Side-chain swaps in a minibinder against a Nitrosocosmicus DUF4325 protein

The target was a DUF4325 domain-containing protein from Nitrosocosmicus: MIGMSVVYVEYMKDVFSSTLTMGPDTREELDKTLINVPYTEIILDFSGIKSMSFEFAKEYCSIKNKSNKTVNEVNLPLELMPIMDKASECNSL

The starting design was a helical minibinder of 87 residues: SSVEERVVRALERIFERMKGMSVQEKFNIASILADIVIEIMGEDREVEKAVKIAAVAGEPEAFYEALKSKAKSDEELLEFAKRIEGL

This is the structural model for those sequences.
Amino acid sequence: MIGMSVVYVEYMKDVFSSTLTMGPDTREELDKTLINVPYTEIILDFSGIKSMSFEFAKEYCSIKNKSNKTVNEVNLPLELMPIMDKASECNSL
Amino acid sequence: SSVEERVVRALERIFERMKGMSVQEKFNIASILADIVIEIMGEDREVEKAVKIAAVAGEPEAFYEALKSKAKSDEELLEFAKRIEGL
């Protein structure tokens, strides 16, 4: 059997840091994580994330909407759910 | 090998029960399995990620290959099998 998986698992803390903010490489890293992987489903683990700026959340949702992959967030801290929801609404109209 | 067959069979039973679960539920079970791997064989972020990927994808042979790459002996693989057979 070919050993390729259709699912990609990544830790947001590993890709970025415990504090999710916009920086000079953020869009490139989001593209790599959400678009430029050879998988059809992506699971992003938010364990250990202490904070997320609204600007990061908006860019994340924007790039997620551009991706035709299934993206699932797991272990999203409760305190980040409102800002993620707000960012998602801003991008969906 | 008979160790491989035992581990794979036990994983197959668990992964069959995971069919139809939500992604969060599958990931919770995958995390339990990864915690057992860590407890028996030690922390390894790349192995942890690999076994979680395999579990969510329902691929018991891929799980075993990641496990084998970390295990120091067949005894660790057998201990893992025994732990998950009780689930």

The site lay mainly on the target's strands. From binder helix 2, Val23 packed against target Ile43 and Asn72, Gln24 against Val74, and Phe27 against Ile43, Asp45 and Val74. From binder helix 3, Ile53 rested on target Val9, and Val56 on Val7 and Ile43. The same helix surrounded target Tyr11 with Arg45, Glu48, Lys49 and Lys52, while Arg45 and Lys49 also formed salt bridges to target Asp14 and Glu10, respectively.

The structures and binding effects described here, however reasonable, were computed and not measured. Each variant was made from, and compared with, the best design so far, called the template.

Variant 1. V23N, in helix 2, was predicted to destabilize the complex. Valine had lain against target Ile43 and Asn72, whereas the asparagine could not be placed reliably. A polar amide was probably a poorer partner for the hydrocarbon side chain of Ile43. The starting design remained the template.

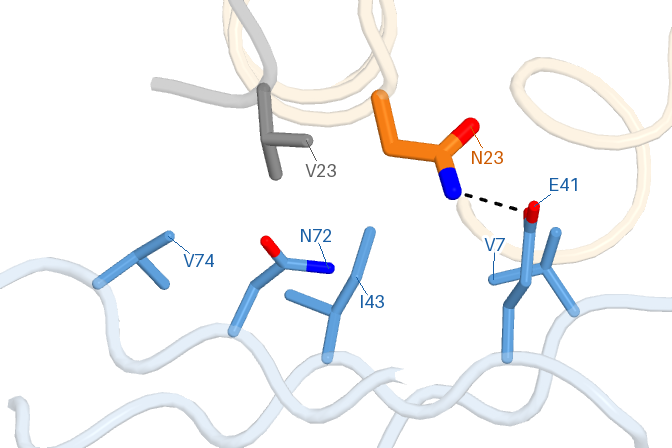
V23N is shown near target Ile43, Asn72 and Val74, with the old side chain in gray, the new one in orange and target residues in blue. Only one of the repeated predictions is pictured each time, with dashes for its possible hydrogen bonds; a bond that most other predictions lack is treated as absent in the text.

Variant 2. F27M, one turn along helix 2, was predicted to stabilize the complex. Methionine kept the contacts with target Ile43 and Val74, gave up Asp45 and reached Val9. Elsewhere, binder Gln24 gained hydrogen bonds to the backbone and side chain of target Asn75, and binder Ile53 met target Tyr8. The flexible thioether may have fitted this aliphatic patch better than a rigid ring, letting its neighbors settle. This variant became the template.

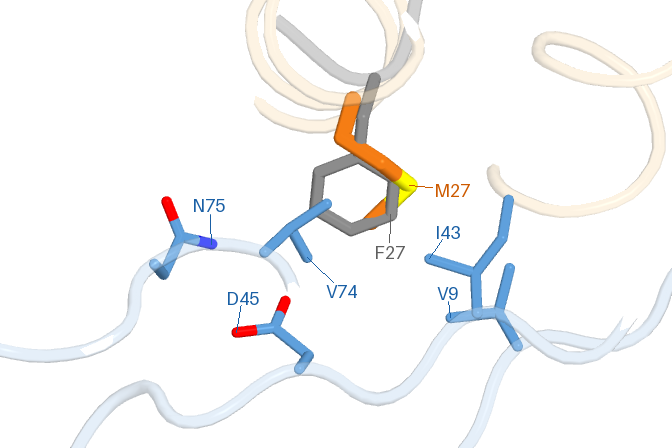
F27M is shown with target Val9, Ile43, Asp45, Val74 and Asn75.

Variant 3. Together, M21L, N28D and I53G were predicted to stabilize the complex greatly. Positions 21, in a loop, and 28, in helix 2, had no lasting contact with the target before or after. In helix 3, Ile53 had packed against target Tyr8 and Val9, while glycine only grazed Val6, Val7 and Val9. Removing the side chain may have let the helix sit more closely against the strand, but no swap was tested alone. All three passed into the new template.

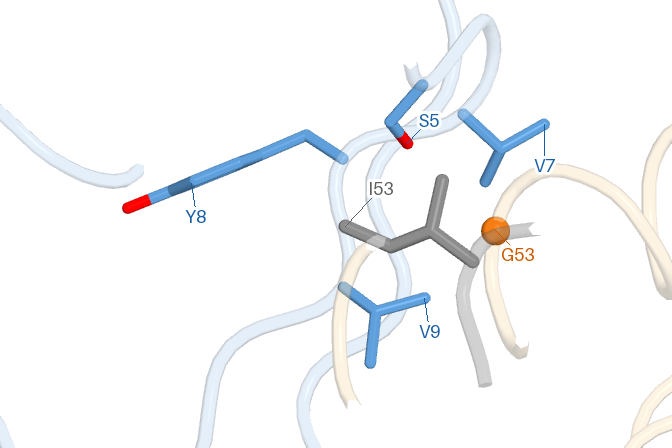
I53G is shown beside target Val7, Tyr8 and Val9.

Variant 4. The swaps Q24V, R45Y and K49M brought a large predicted destabilization. In the template, Gln24 had hydrogen-bonded to target Asn75, and Arg45 and Lys49 had paired with target Asp14 and Glu10. No dependable arrangement emerged for the replacements. Valine lacks a hydrogen-bonding side chain, and neither tyrosine nor methionine is positively charged, so the loss of these polar pairings was a likely cause. The template was kept.

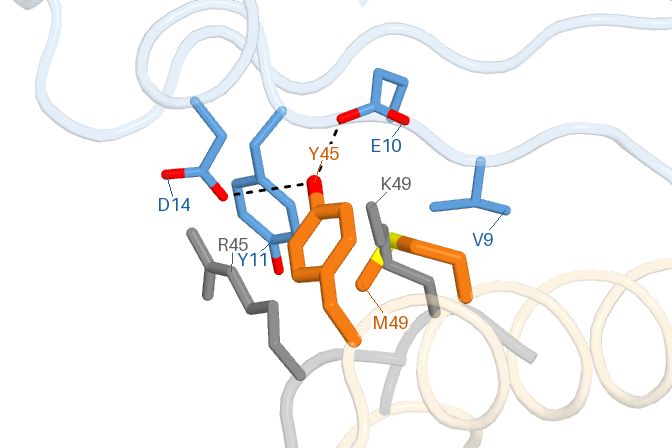
K49M and R45Y are shown with target Glu10, Tyr11 and Asp14.

Variant 5. K82E, in helix 5, was predicted to leave stability essentially unchanged. Neither lysine nor glutamate engaged the target steadily, which probably explained why even a charge reversal was tolerated. The swap was not retained.

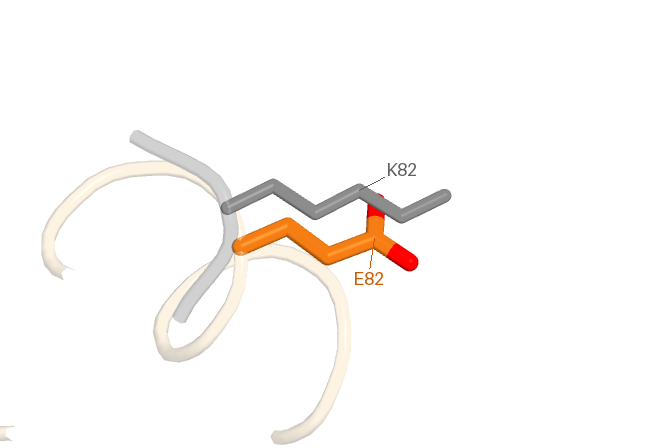
K82E is shown with no target residue near enough to be drawn.

Variant 6. V23H, R45Y and A62Y were predicted to destabilize the complex severely. His23 kept valine's packing partners and hydrogen-bonded to target Glu41 and Asn72. Tyr45 lay against target Tyr11 and Asp14, with a hydrogen bond to Asp14 replacing the salt bridge. In helix 4, Tyr62 packed against target Val6, where alanine had only brushed Met4, and binder Gly53 gained a backbone hydrogen bond to target Val7. These added contacts did not explain the outcome, although the lost charge pair or a polar ring beside target Ile43 may have outweighed them. None of the swaps was kept.

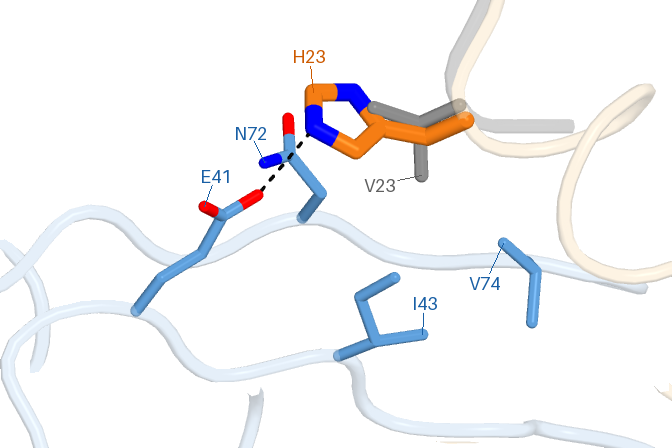
V23H is shown among target Glu41, Ile43, Asn72 and Val74.

Variant 7. With E48Y, A50W and A62V, predicted stability stayed about the same. In helix 3, Glu48 had hydrogen-bonded to target Tyr11, which Tyr48 merely skimmed, and position 50 made no steady contact as either residue. Val62 packed against target Met4 and Val6. A small gain there may have offset a loss at position 48, or neither may have mattered much. The template stood.

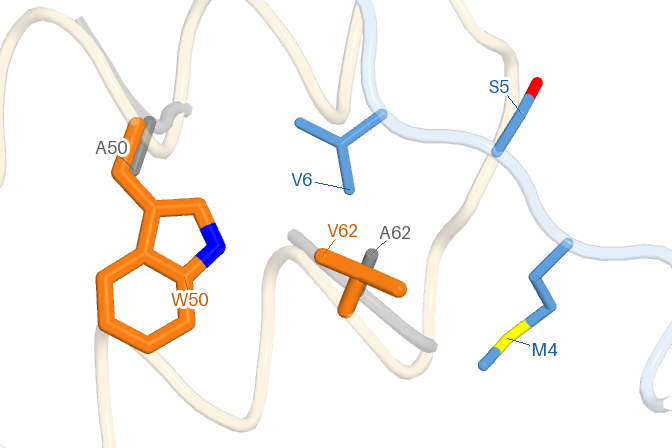
A62V and A50W are shown with target Met4, Ser5 and Val6.

Variant 8. Combining Q24W, R45P and A50Q was predicted to destabilize the complex markedly. Trp24 still rested on target Val74 but exchanged the hydrogen bonds to Asn75 for bonding to the backbone of Glu73. Pro45 lost arginine's hold on target Tyr11 and Asp14, and position 50 stayed out of the interface. Proline, which has no backbone amide hydrogen, might also have disturbed helix 3. The variant was set aside.

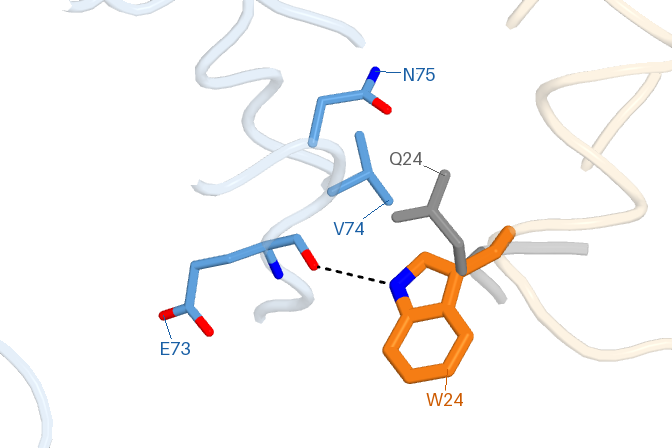
Q24W is shown beside target Glu73, Val74 and Asn75.

Variant 9. For V23D, K49R and K52I, the prediction was a much less stable complex. Val23 had covered target Ile43, Lys49 had paired with target Glu10, and Lys52 had packed against target Val9 while hydrogen-bonding to Tyr11. The new geometry was too uncertain to interpret. Arginine preserved the charge at position 49, so a carboxylate beside Ile43 or the loss of the Lys52 amine seemed likelier causes, though neither was isolated. The template was unchanged.

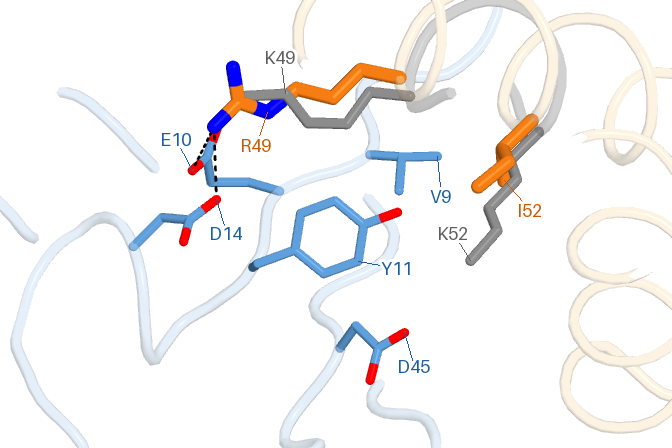
K49R and K52I are shown with target Val9, Glu10, Tyr11 and Asp45.

Variant 10. Q24Y, G53F and V56Y were predicted to destabilize the complex strongly. Aromatic rings replaced the amide bonded to target Asn75, the glycine facing target Val6, Val7 and Val9, and the valine on target Ile43. None could be positioned with confidence. Crowding between helix 3 and the target's strands was a plausible reason, and the swaps were dropped.

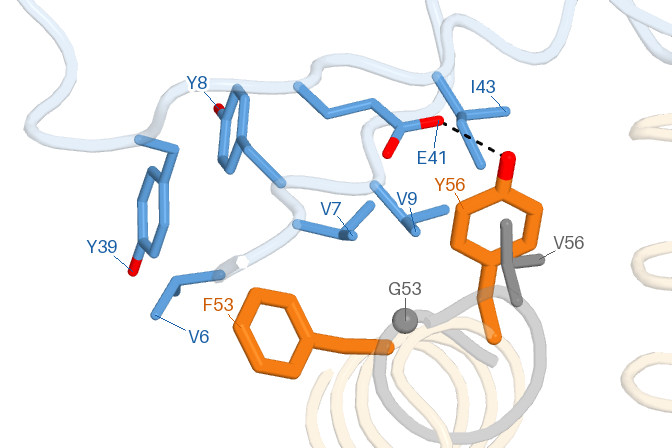
G53F and V56Y are shown against target Val6, Val7, Val9 and Ile43.

Variant 11. K52H, V56I and E65Q produced a steep fall in predicted stability. His52 stayed on target Val9 but lost the hydrogen bond to Tyr11, and Ile56 met target Val7 instead of Ile43. Position 65, in helix 4, had no steady partner on the target either way. Binder Val23 also lost target Ile43, and binder Glu48 its hydrogen bond to Tyr11, suggesting that both contact helices had shifted. The template was retained.

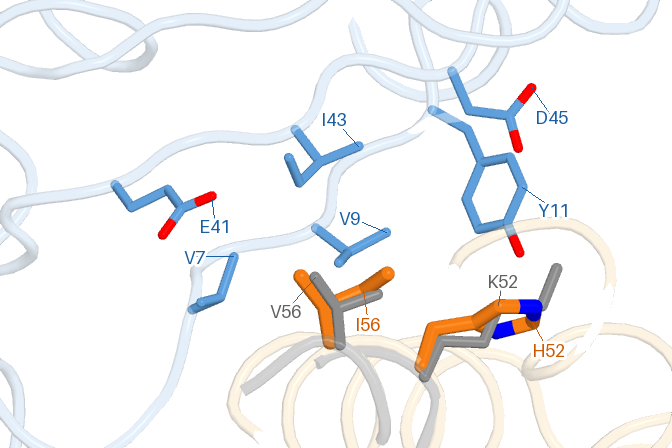
K52H and V56I are shown with target Val7, Val9, Tyr11 and Ile43.

Variant 12. S69D, in helix 4, was predicted neither to stabilize nor to destabilize the complex appreciably. Serine had made no persistent contact with the target, and the added carboxylate found none. It was not carried forward.

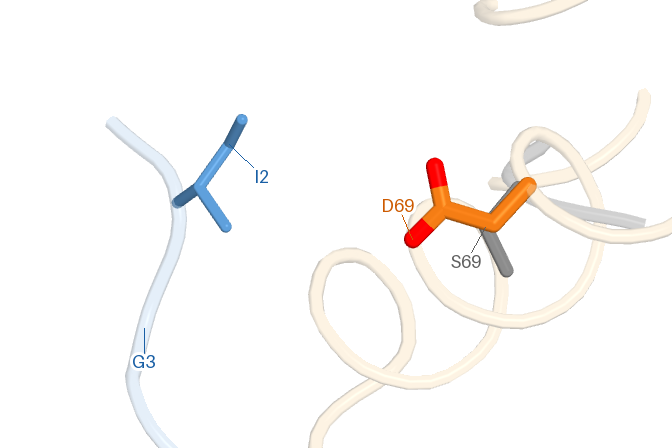
S69D is shown with target Ile2 and Gly3.

Variant 13. On its own, K49M was predicted to destabilize the complex greatly. Lysine had packed against target Glu10 and Tyr11 and formed a salt bridge with Glu10, whereas methionine offered only packing, against Val9 and Tyr11. Binder Arg45 took up a salt bridge to Glu10 and packed against Asp14, but left Tyr11. The charge at position 49 thus appeared important, and this swap might have sufficed for the result of variant 4. Lysine stayed in the template.

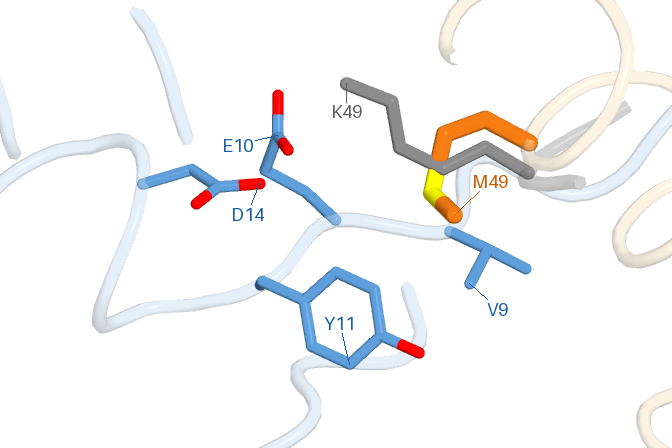
K49M is shown near target Val9, Glu10, Tyr11 and Asp14.

Variant 14. The swap Q24N was predicted to destabilize the complex. Asparagine kept the contact with target Val74 but no longer hydrogen-bonded to the backbone or side chain of Asn75. It carries the same amide on a chain one methylene shorter, so the difference was probably one of reach. Glutamine was kept.

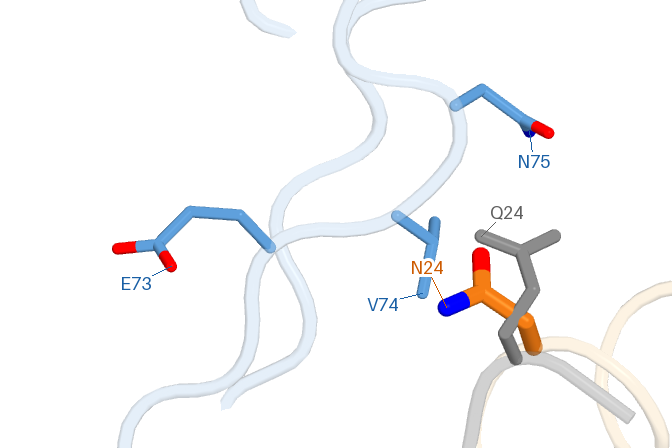
Q24N is shown next to target Glu73, Val74 and Asn75.

Variant 15. Q24S, K49I and V56Y were together predicted to make the complex far less stable. The original residues had engaged target Asn75, Glu10 and Ile43, respectively, and no trustworthy placement was found for their replacements. A shorter side chain at 24 and an uncharged one at 49 echoed variants 14 and 13, while the effect of Tyr56 could not be separated. The variant was discarded.

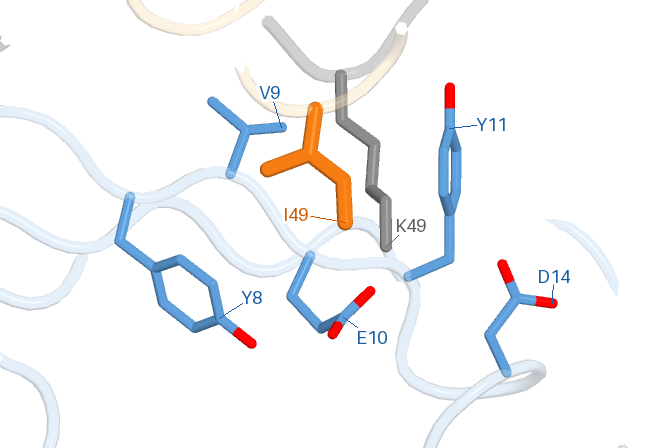
K49I is shown with target Val9, Glu10 and Tyr11.

Variant 16. A66M, in helix 4, made little difference to predicted stability. Like alanine, the longer methionine formed no lasting contact with the target, and it was not adopted.

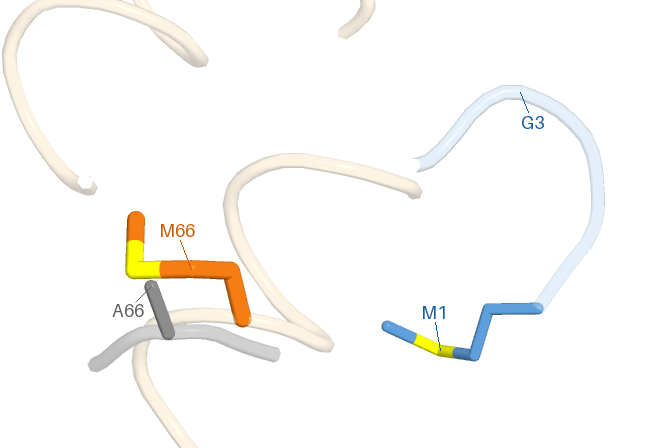
A66M is shown with target Met1 and Gly3.

The best design overall was variant 3, which carried M21L, F27M, N28D and I53G and was predicted to form a far more stable complex than the starting design: SSVEERVVRALERIFERMKGLSVQEKMDIASILADIVIEIMGEDREVEKAVKGAAVAGEPEAFYEALKSKAKSDEELLEFAKRIEGL

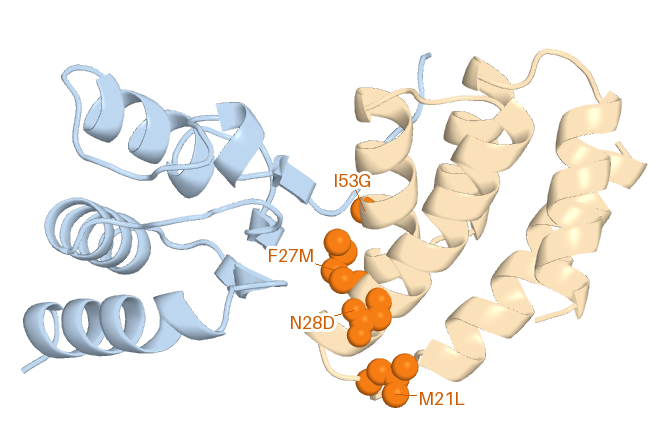
The whole final complex is shown with the target in pale blue, the binder in pale orange and the side chains that differ from the start as orange spheres.

In this confidently modelled interface, the predictions favored modestly sized nonpolar side chains over the target's hydrophobic strand residues. Binder Val23, Met27 and Val56 converged on target Ile43, and methionine, which also reached Val9, was preferred to phenylalanine. Binder Ala57 and Glu59 extended the packing to target Val6. Glycine at binder position 53 belonged to the largest predicted gain, though it shared that result with Leu21 and Asp28.

Around this patch, the predictions favored long polar side chains. Single swaps supported binder Lys49, opposite target Glu10, and binder Gln24, opposite target Asn75. Combined swaps suggested keeping binder Arg45 for target Asp14 and binder Lys52 for target Tyr11, whereas binder Glu48 appeared more replaceable. Swaps outside the interface, at binder positions 66, 69 and 82, offered no clear gain. The predictions argued against a polar residue at 23, a shortened side chain at 24, loss of the positive charge at 49 and, less certainly, uncharged residues at 45 and 52 or aromatic bulk at 53 and 56.